# Fitting a helical minibinder to a zinc ribbon domain-containing protein

This site on a zinc ribbon domain-containing protein posed a problem of mixed chemistry. It consisted mostly of loops, where prolines and aromatic rings lay among charged side chains and exposed backbone groups. A binder had to cover the nonpolar surface without leaving polar groups buried and unpaired.

Target sequence: MKMAEENKIIRLADVGELEADLKKDLAEEEAKGRAADVLYCESISDELPDLGNLPTIDPKTLRPVAHWEEIPGSYEVCAGESGSWSVPATRCANPECGEVNPCGLKTPFCPMCGFRMEDVPYDG

Starting binder, 68 residues in three helices: SSEVDEVLDSFYEVAREIYKKAGKEEYAERQYRLDKKELEELLEEGLEEEVDQLLRELREIIKKFRGS

Nothing was measured: all structures and outcomes here were computed predictions. Each mutant of the binder was compared with the parent sequence, meaning the best design up to that point.

## 1. Glu38→Ile/Phe65→Lys

The predicted interface after Glu38→Ile/Phe65→Lys was plausibly less stable. Binder Glu38, on helix 2, had paired with target Arg63, while binder Phe65, on helix 3, had rested against target Trp85 and Cys103. The mutant could not be placed reliably, so losing either the charge or the ring may have mattered.

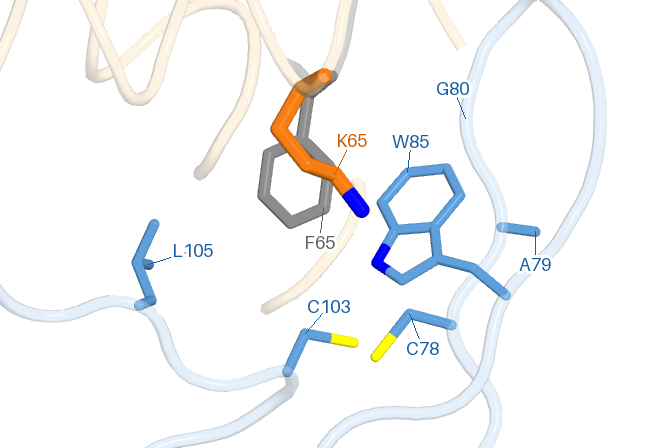
Phe65→Lys overlaid on the parent's pose, with the old side chain gray, the new one orange and target residues, including Trp85, Cys103 and Leu105, blue. Here and below, any dashes link polar atoms that lie close in one sampled model; only those that persist from model to model count as bonds in the text.

## 2. Phe11→Tyr/Glu57→Gln/Lys63→Arg

The short version for Phe11→Tyr/Glu57→Gln/Lys63→Arg: likely better binding, as modelled. Binder Gln57 gained a hydrogen bond to the backbone of target Lys106, perhaps because an amide can donate one where a carboxylate cannot. Binder Tyr11 only grazed the target, where phenylalanine had packed, and binder Arg63 made no lasting contact. All three were carried forward, their contributions unresolved.

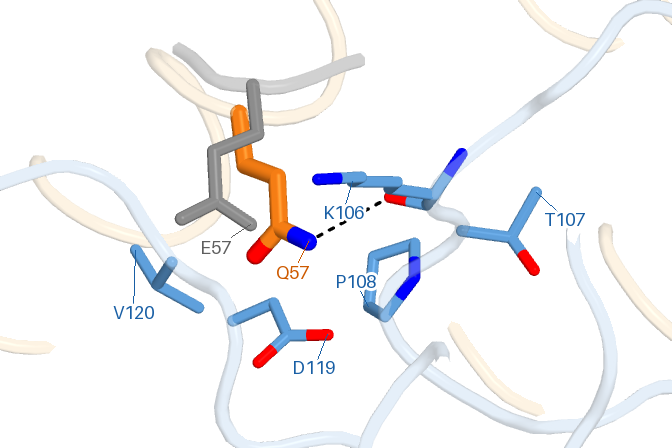
Glu57→Gln beside target Lys106, Thr107 and Pro108.

## 3. Glu38→Met/Gln57→Ile

The Glu38→Met/Gln57→Ile mutant's predicted affinity probably sank below that of the parent sequence. Binder Met38 lay against target Pro108 and Phe109 but lacked glutamate's salt bridge, by then with target Arg116. Binder Ile57 gave up the hydrogen bond to target Lys106. Nonpolar contact apparently did not repay these polar losses.

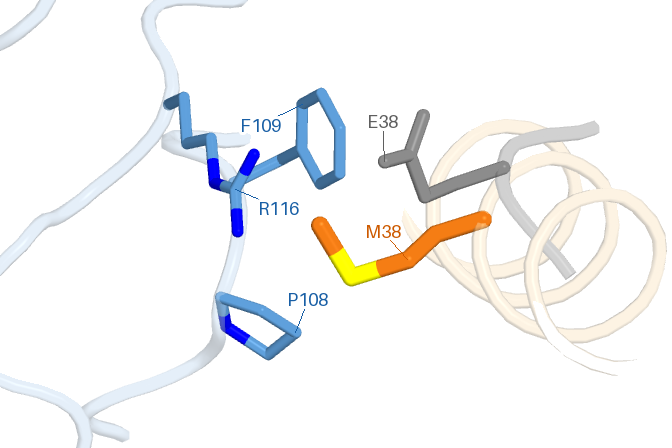
Glu38→Met with target Pro108, Phe109 and Arg116.

## 4. Tyr27→Ile/Leu34→His/Phe65→His

Computed outcome of Tyr27→Ile/Leu34→His/Phe65→His: a destabilized complex. Both histidines still touched the target, but binder Ile27, on helix 2, lacked tyrosine's hydrogen bond to target Glu99. That glutamate also lost its salt bridge with binder Lys24. A looser hold there was one possible cause.

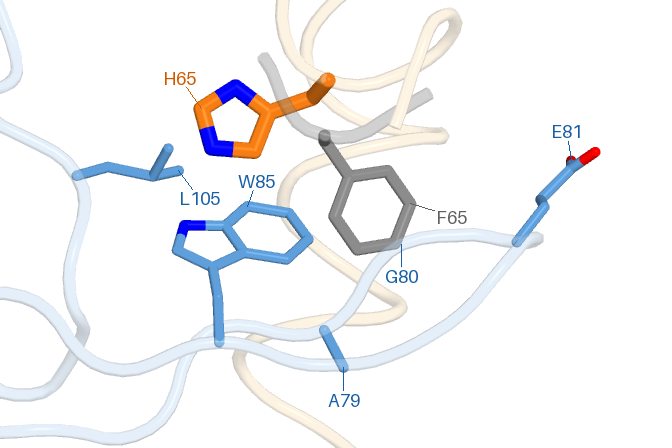
Phe65→His near target Gly80, Trp85 and Leu105.

## 5. Asp35→Glu/Arg56→Phe

After Asp35→Glu/Arg56→Phe, the modelled interface was plausibly as stable as before. The longer acid at binder position 35 reached target Phe109 as well as Pro108, while binder position 56 stayed out of steady contact. The parent sequence was retained.

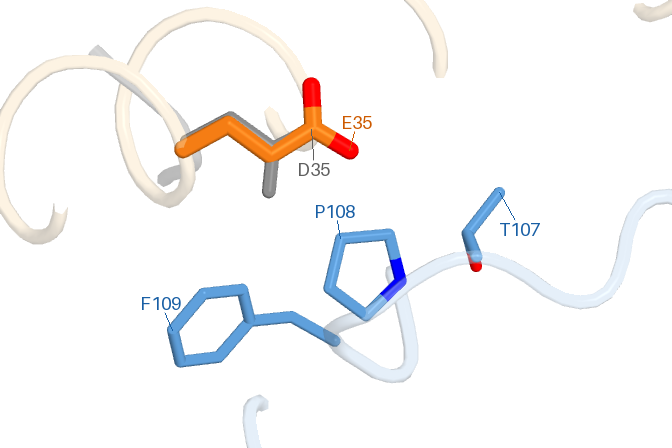
Asp35→Glu beside target Thr107, Pro108 and Phe109.

## 6. Tyr27→Ile/Arg30→Phe

In short, the prediction for Tyr27→Ile/Arg30→Phe was likely much worse binding. On helix 2, binder Tyr27 had hydrogen-bonded to target Glu99, and binder Arg30 to the backbone of target Pro111. Neither new side chain could form such bonds, which may explain why no dependable bound arrangement emerged.

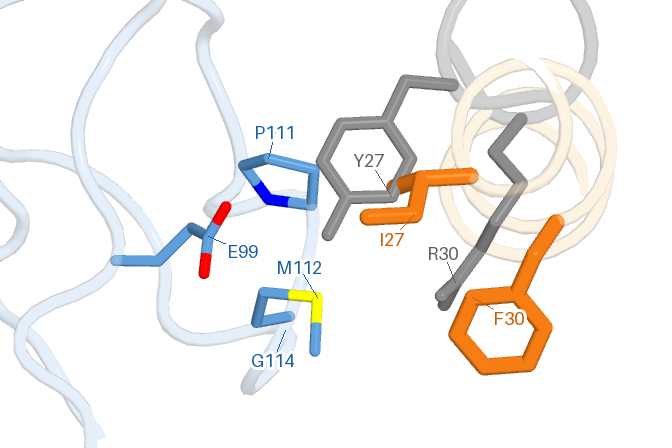
Tyr27→Ile/Arg30→Phe with target Glu99, Pro111 and Met112.

## 7. Tyr19→Leu/Gln31→Ile

The computed affinity of Tyr19→Leu/Gln31→Ile probably fell far below that of the parent sequence. Binder Tyr19 had hydrogen-bonded to target Asn101, and binder Gln31 to target Thr107 and the Phe109 backbone. Both polar groups were removed, but with the mutant's placement uncertain, lost bonds could not be distinguished from poorly fitting shapes.

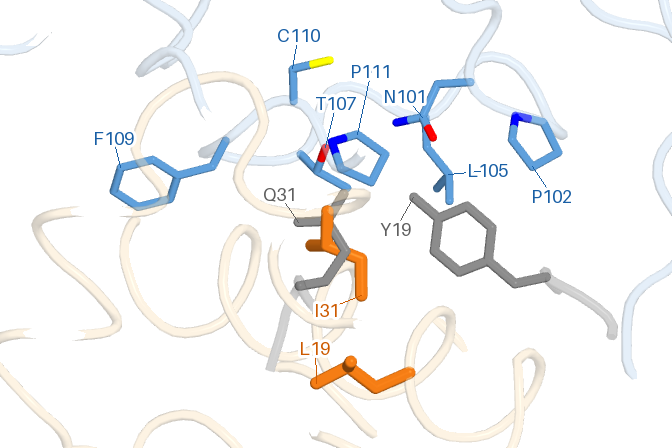
Tyr19→Leu/Gln31→Ile overlaid on the parent's pose, near target Asn101, Thr107 and Phe109.

## 8. Ile18→Trp/Tyr19→Thr/Glu38→Thr

Predicted outcome of Ile18→Trp/Tyr19→Thr/Glu38→Thr: a greatly destabilized complex. Binder Ile18, on helix 1, had fitted against target Pro102, Cys103 and Leu105, where tryptophan may have been too bulky. The threonines also replaced the partners of target Asn101 and Arg116. No trustworthy structure was available to separate these effects.

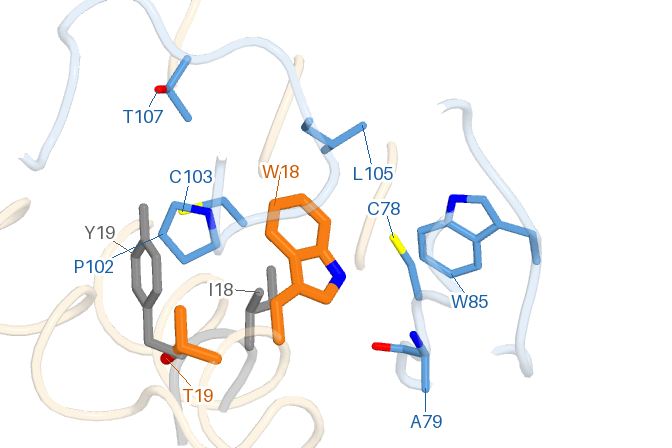
Ile18→Trp/Tyr19→Thr with target Trp85, Pro102, Cys103 and Leu105.

## 9. Ala15→Leu

The modelled interface after Ala15→Leu was plausibly more stable. Alanine on helix 1 had made no steady contact, whereas leucine just reached target Leu105, and binder Lys21 gained a hydrogen bond to the backbone of target Ala79. The larger side chain may have filled space at the interface edge or adjusted the helix. It joined the parent sequence.

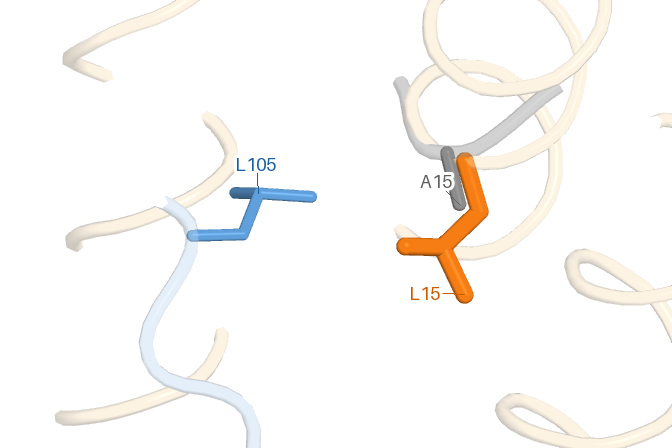
Ala15→Leu beside target Leu105.

## 10. Asp35→Tyr/Arg63→Thr

The short version for Asp35→Tyr/Arg63→Thr: much worse binding was expected. Binder Asp35 had sat against target Pro108, while binder Arg63 had no regular partner. The mutant found no convincing placement. Crowding by the tyrosine ring seemed the likelier cause, although this pair did not isolate it.

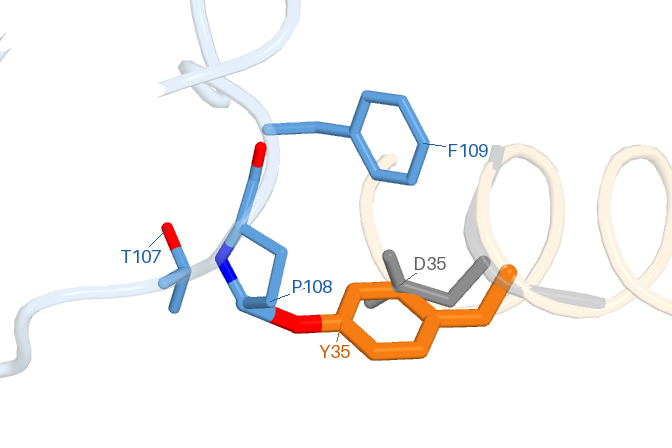
Asp35→Tyr with target Thr107, Pro108 and Phe109.

## 11. Asp35→Asn/Lys37→Asp

The Asp35→Asn/Lys37→Asp mutant's predicted affinity probably rose above that of the parent sequence. Binder position 35 shifted its contact from target Pro108 to Phe109, and binder position 37 stayed clear of the interface. A neutral amide may have been easier than a charge to bury beside those rings, though either substitution could have contributed. Both were kept.

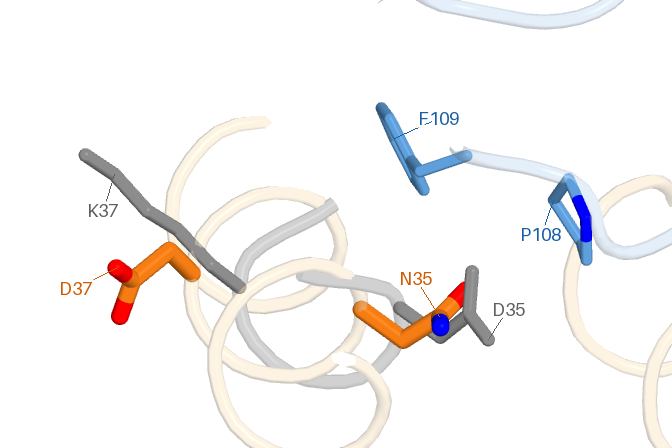
Asp35→Asn/Lys37→Asp with target Pro108 and Phe109.

## 12. Tyr19→Trp/Arg30→Phe

Modelled outcome of Tyr19→Trp/Arg30→Phe: severe destabilization. The substitutions replaced the hydrogen-bond partners of target Asn101 and Pro111, and the binder's position became uncertain. Arg30→Phe had now appeared in two large losses, which cast suspicion on it, although it was never tried alone.

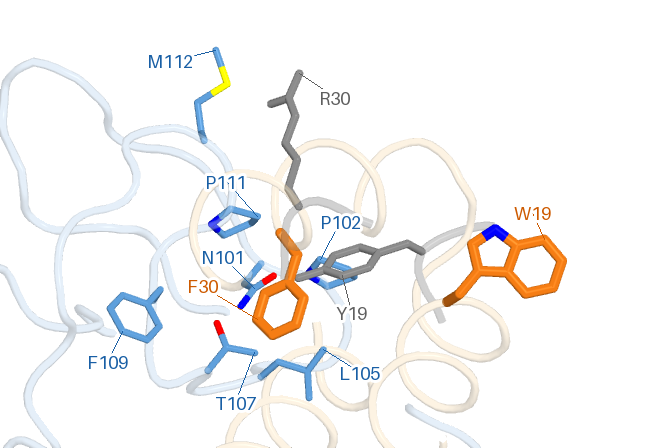
Tyr19→Trp/Arg30→Phe overlaid on the parent's pose, near target Asn101, Pro102 and Pro111.

## 13. Asn35→Tyr

The computed interface after Asn35→Tyr was plausibly far less stable. Tyrosine met target Pro108 instead of Phe109, while binder Leu58 lost target Pro108 and binder Leu34 lost target Gly114. This lone substitution suggested that a large ring displaced neighbouring packing in a space that had accommodated aspartate, glutamate and asparagine.

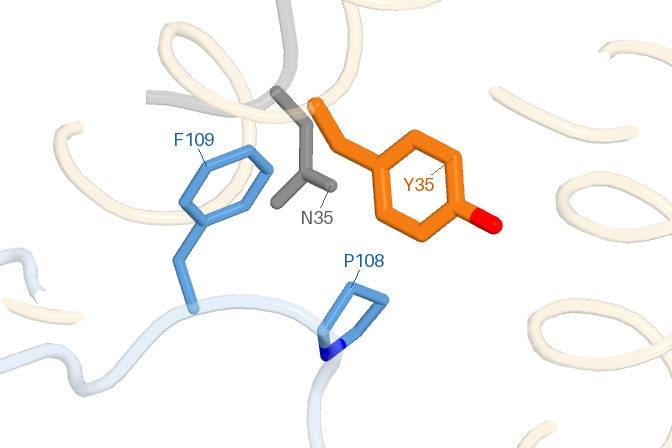
Asn35→Tyr beside target Pro108 and Phe109.

## 14. Leu34→Phe/Phe65→Tyr

In brief, Leu34→Phe/Phe65→Tyr likely made no difference to predicted binding. Binder Phe34 covered target Phe109 and Gly114 as leucine had. Binder Tyr65 moved from the patch around target Trp85 toward Ala79 and Gly80, keeping its backbone hydrogen bond with target Glu81. Both rings seemed tolerated, but neither was adopted.

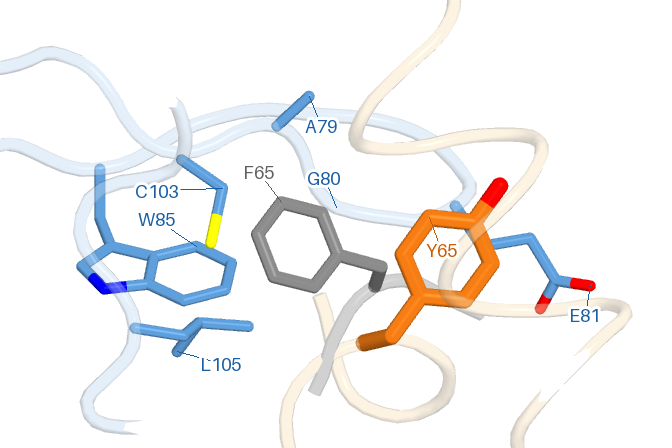
Phe65→Tyr among target Ala79, Gly80, Glu81 and Trp85.

## 15. Gln31→Leu/Lys64→Arg

The modelled affinity of Gln31→Leu/Lys64→Arg probably stayed level with that of the parent sequence, which was retained. Binder Leu31 lost glutamine's hydrogen bonds but nestled against target Thr107, Phe109 and Pro111. Binder Arg64 only brushed target Trp85, where lysine had packed. Leucine may have traded bonding for packing in a way that the β-branched isoleucine of mutant 7 could not.

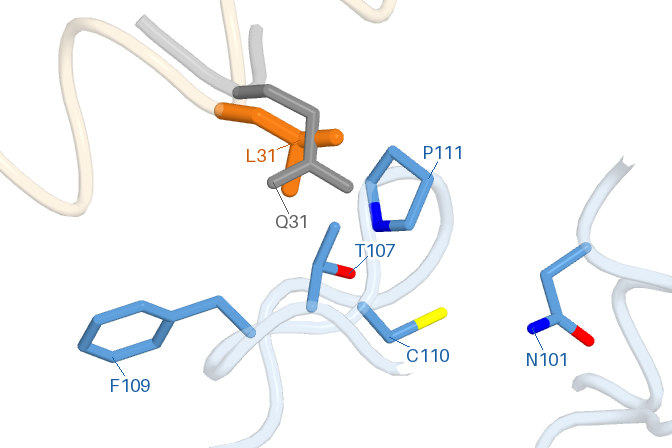
Gln31→Leu with target Thr107, Phe109 and Pro111.

## 16. Gln57→Asn

Predicted outcome of Gln57→Asn: essentially unchanged stability. Binder Gln57 by then only skimmed target Pro108, and the shorter amide settled against target Val120. Side-chain length seemed to matter little between the two amides, and glutamine stayed.

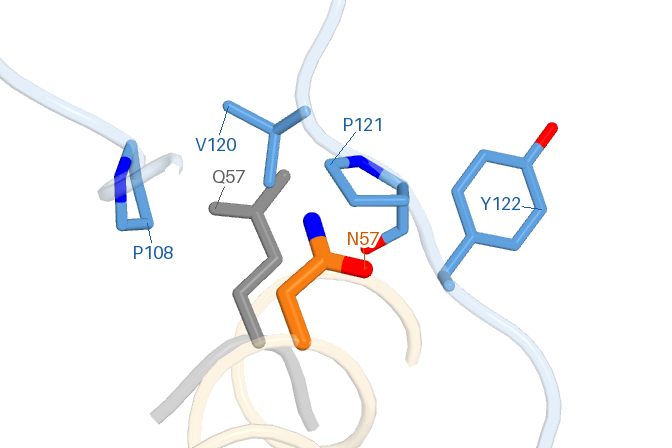
Gln57→Asn near target Pro108, Val120 and Tyr122.

## 17. Glu41→Ile/Glu60→Ala

The predicted interface after Glu41→Ile/Glu60→Ala was plausibly more stable. Neither glutamate had held a steady contact, nor did binder Ile41. Binder Ala60 and Arg56, however, now lay against target Tyr122, and binder Gln57 hydrogen-bonded to the backbone of target Val120. A small, uncharged residue may have let the target's tail approach helix 3, though alanine was not tested separately. Both substitutions were carried forward.

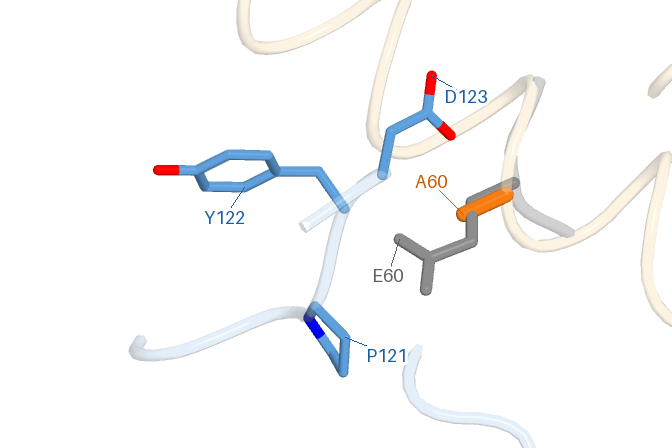
Glu60→Ala beside target Pro121, Tyr122 and Asp123.

## 18. Tyr19→Ala/Ile61→Val

The short version for Tyr19→Ala/Ile61→Val: likely no change in computed binding. Binder Ala19 lost target Asn101 and Pro102, but binder Tyr27 and Lys24, respectively, picked them up, perhaps compensating. Binder position 61 moved from target Thr107 to Leu105. Tyrosine thus looked dispensable here, so the earlier losses could not simply be blamed on its removal. The parent sequence stood.

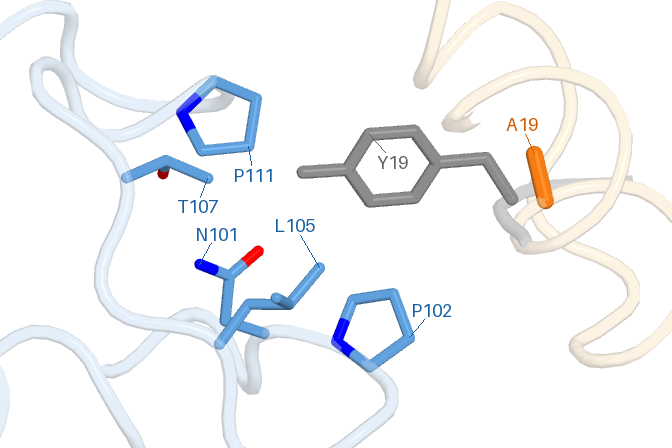
Tyr19→Ala with target Asn101, Pro102 and Leu105.

## 19. Ala22→Phe/Gly67→Arg

The expected affinity of Ala22→Phe/Gly67→Arg probably dropped below that of the parent sequence. Binder Phe22 reached beyond target Pro102 to Glu76 and Cys103, while binder Arg67 lost glycine's faint contact with target Ser82. Binder Lys64 also released target Trp85, and binder Phe65 lost its backbone bond to target Glu81. Loosening the end of helix 3 may have outweighed the added packing.

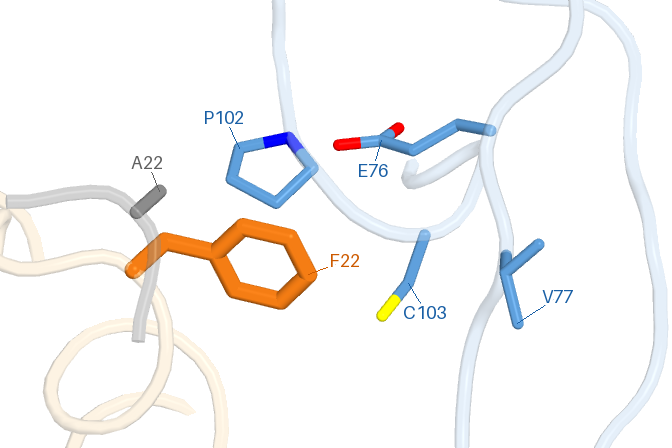
Ala22→Phe near target Glu76, Pro102 and Cys103.

## The final design and what the target wanted

The best design was mutant 17, predicted to bind far better than the starting binder. It carried Phe11→Tyr/Ala15→Leu/Asp35→Asn/Lys37→Asp/Glu41→Ile/Glu57→Gln/Glu60→Ala/Lys63→Arg.

Final sequence: SSEVDEVLDSYYEVLREIYKKAGKEEYAERQYRLNKDELEILLEEGLEEEVDQLLRQLRAIIRKFRGS

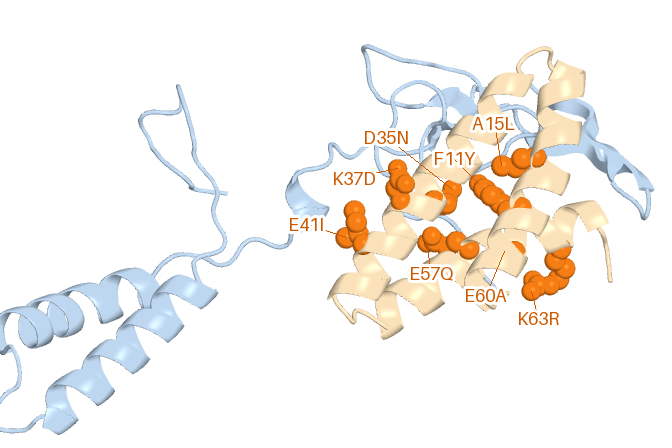
The final complex, with the target pale blue, the binder pale orange and side chains that differ from the start as orange spheres.

On helix 1, the predictions favored aliphatic side chains, with binder Leu15, Ile18 and Ala22 facing the target's Pro102–Leu105 stretch. Nearby, target Glu99 was met by a positive charge and a hydroxyl, from binder Lys24 and Tyr27.

Along the target's Thr107–Pro111 loop, they favored glutamine or leucine at binder position 31, a sizeable hydrophobe at 34 and a modest polar residue such as asparagine at 35. Binder Glu38 paired with target Arg116, and binder Leu54 and Leu58 covered target Pro108. Further along helix 3, the preferred combination was an amide at binder position 57, alanine at 60 against target Tyr122, and phenylalanine or tyrosine at 65.

The clearest thing to avoid was tyrosine at binder position 35. With less certainty, because the substitutions came in groups, the predictions also disfavored replacing binder Tyr27, Arg30 or Glu38 with nonpolar residues, adding large rings at binder positions 18 or 22, and putting lysine or histidine at 65.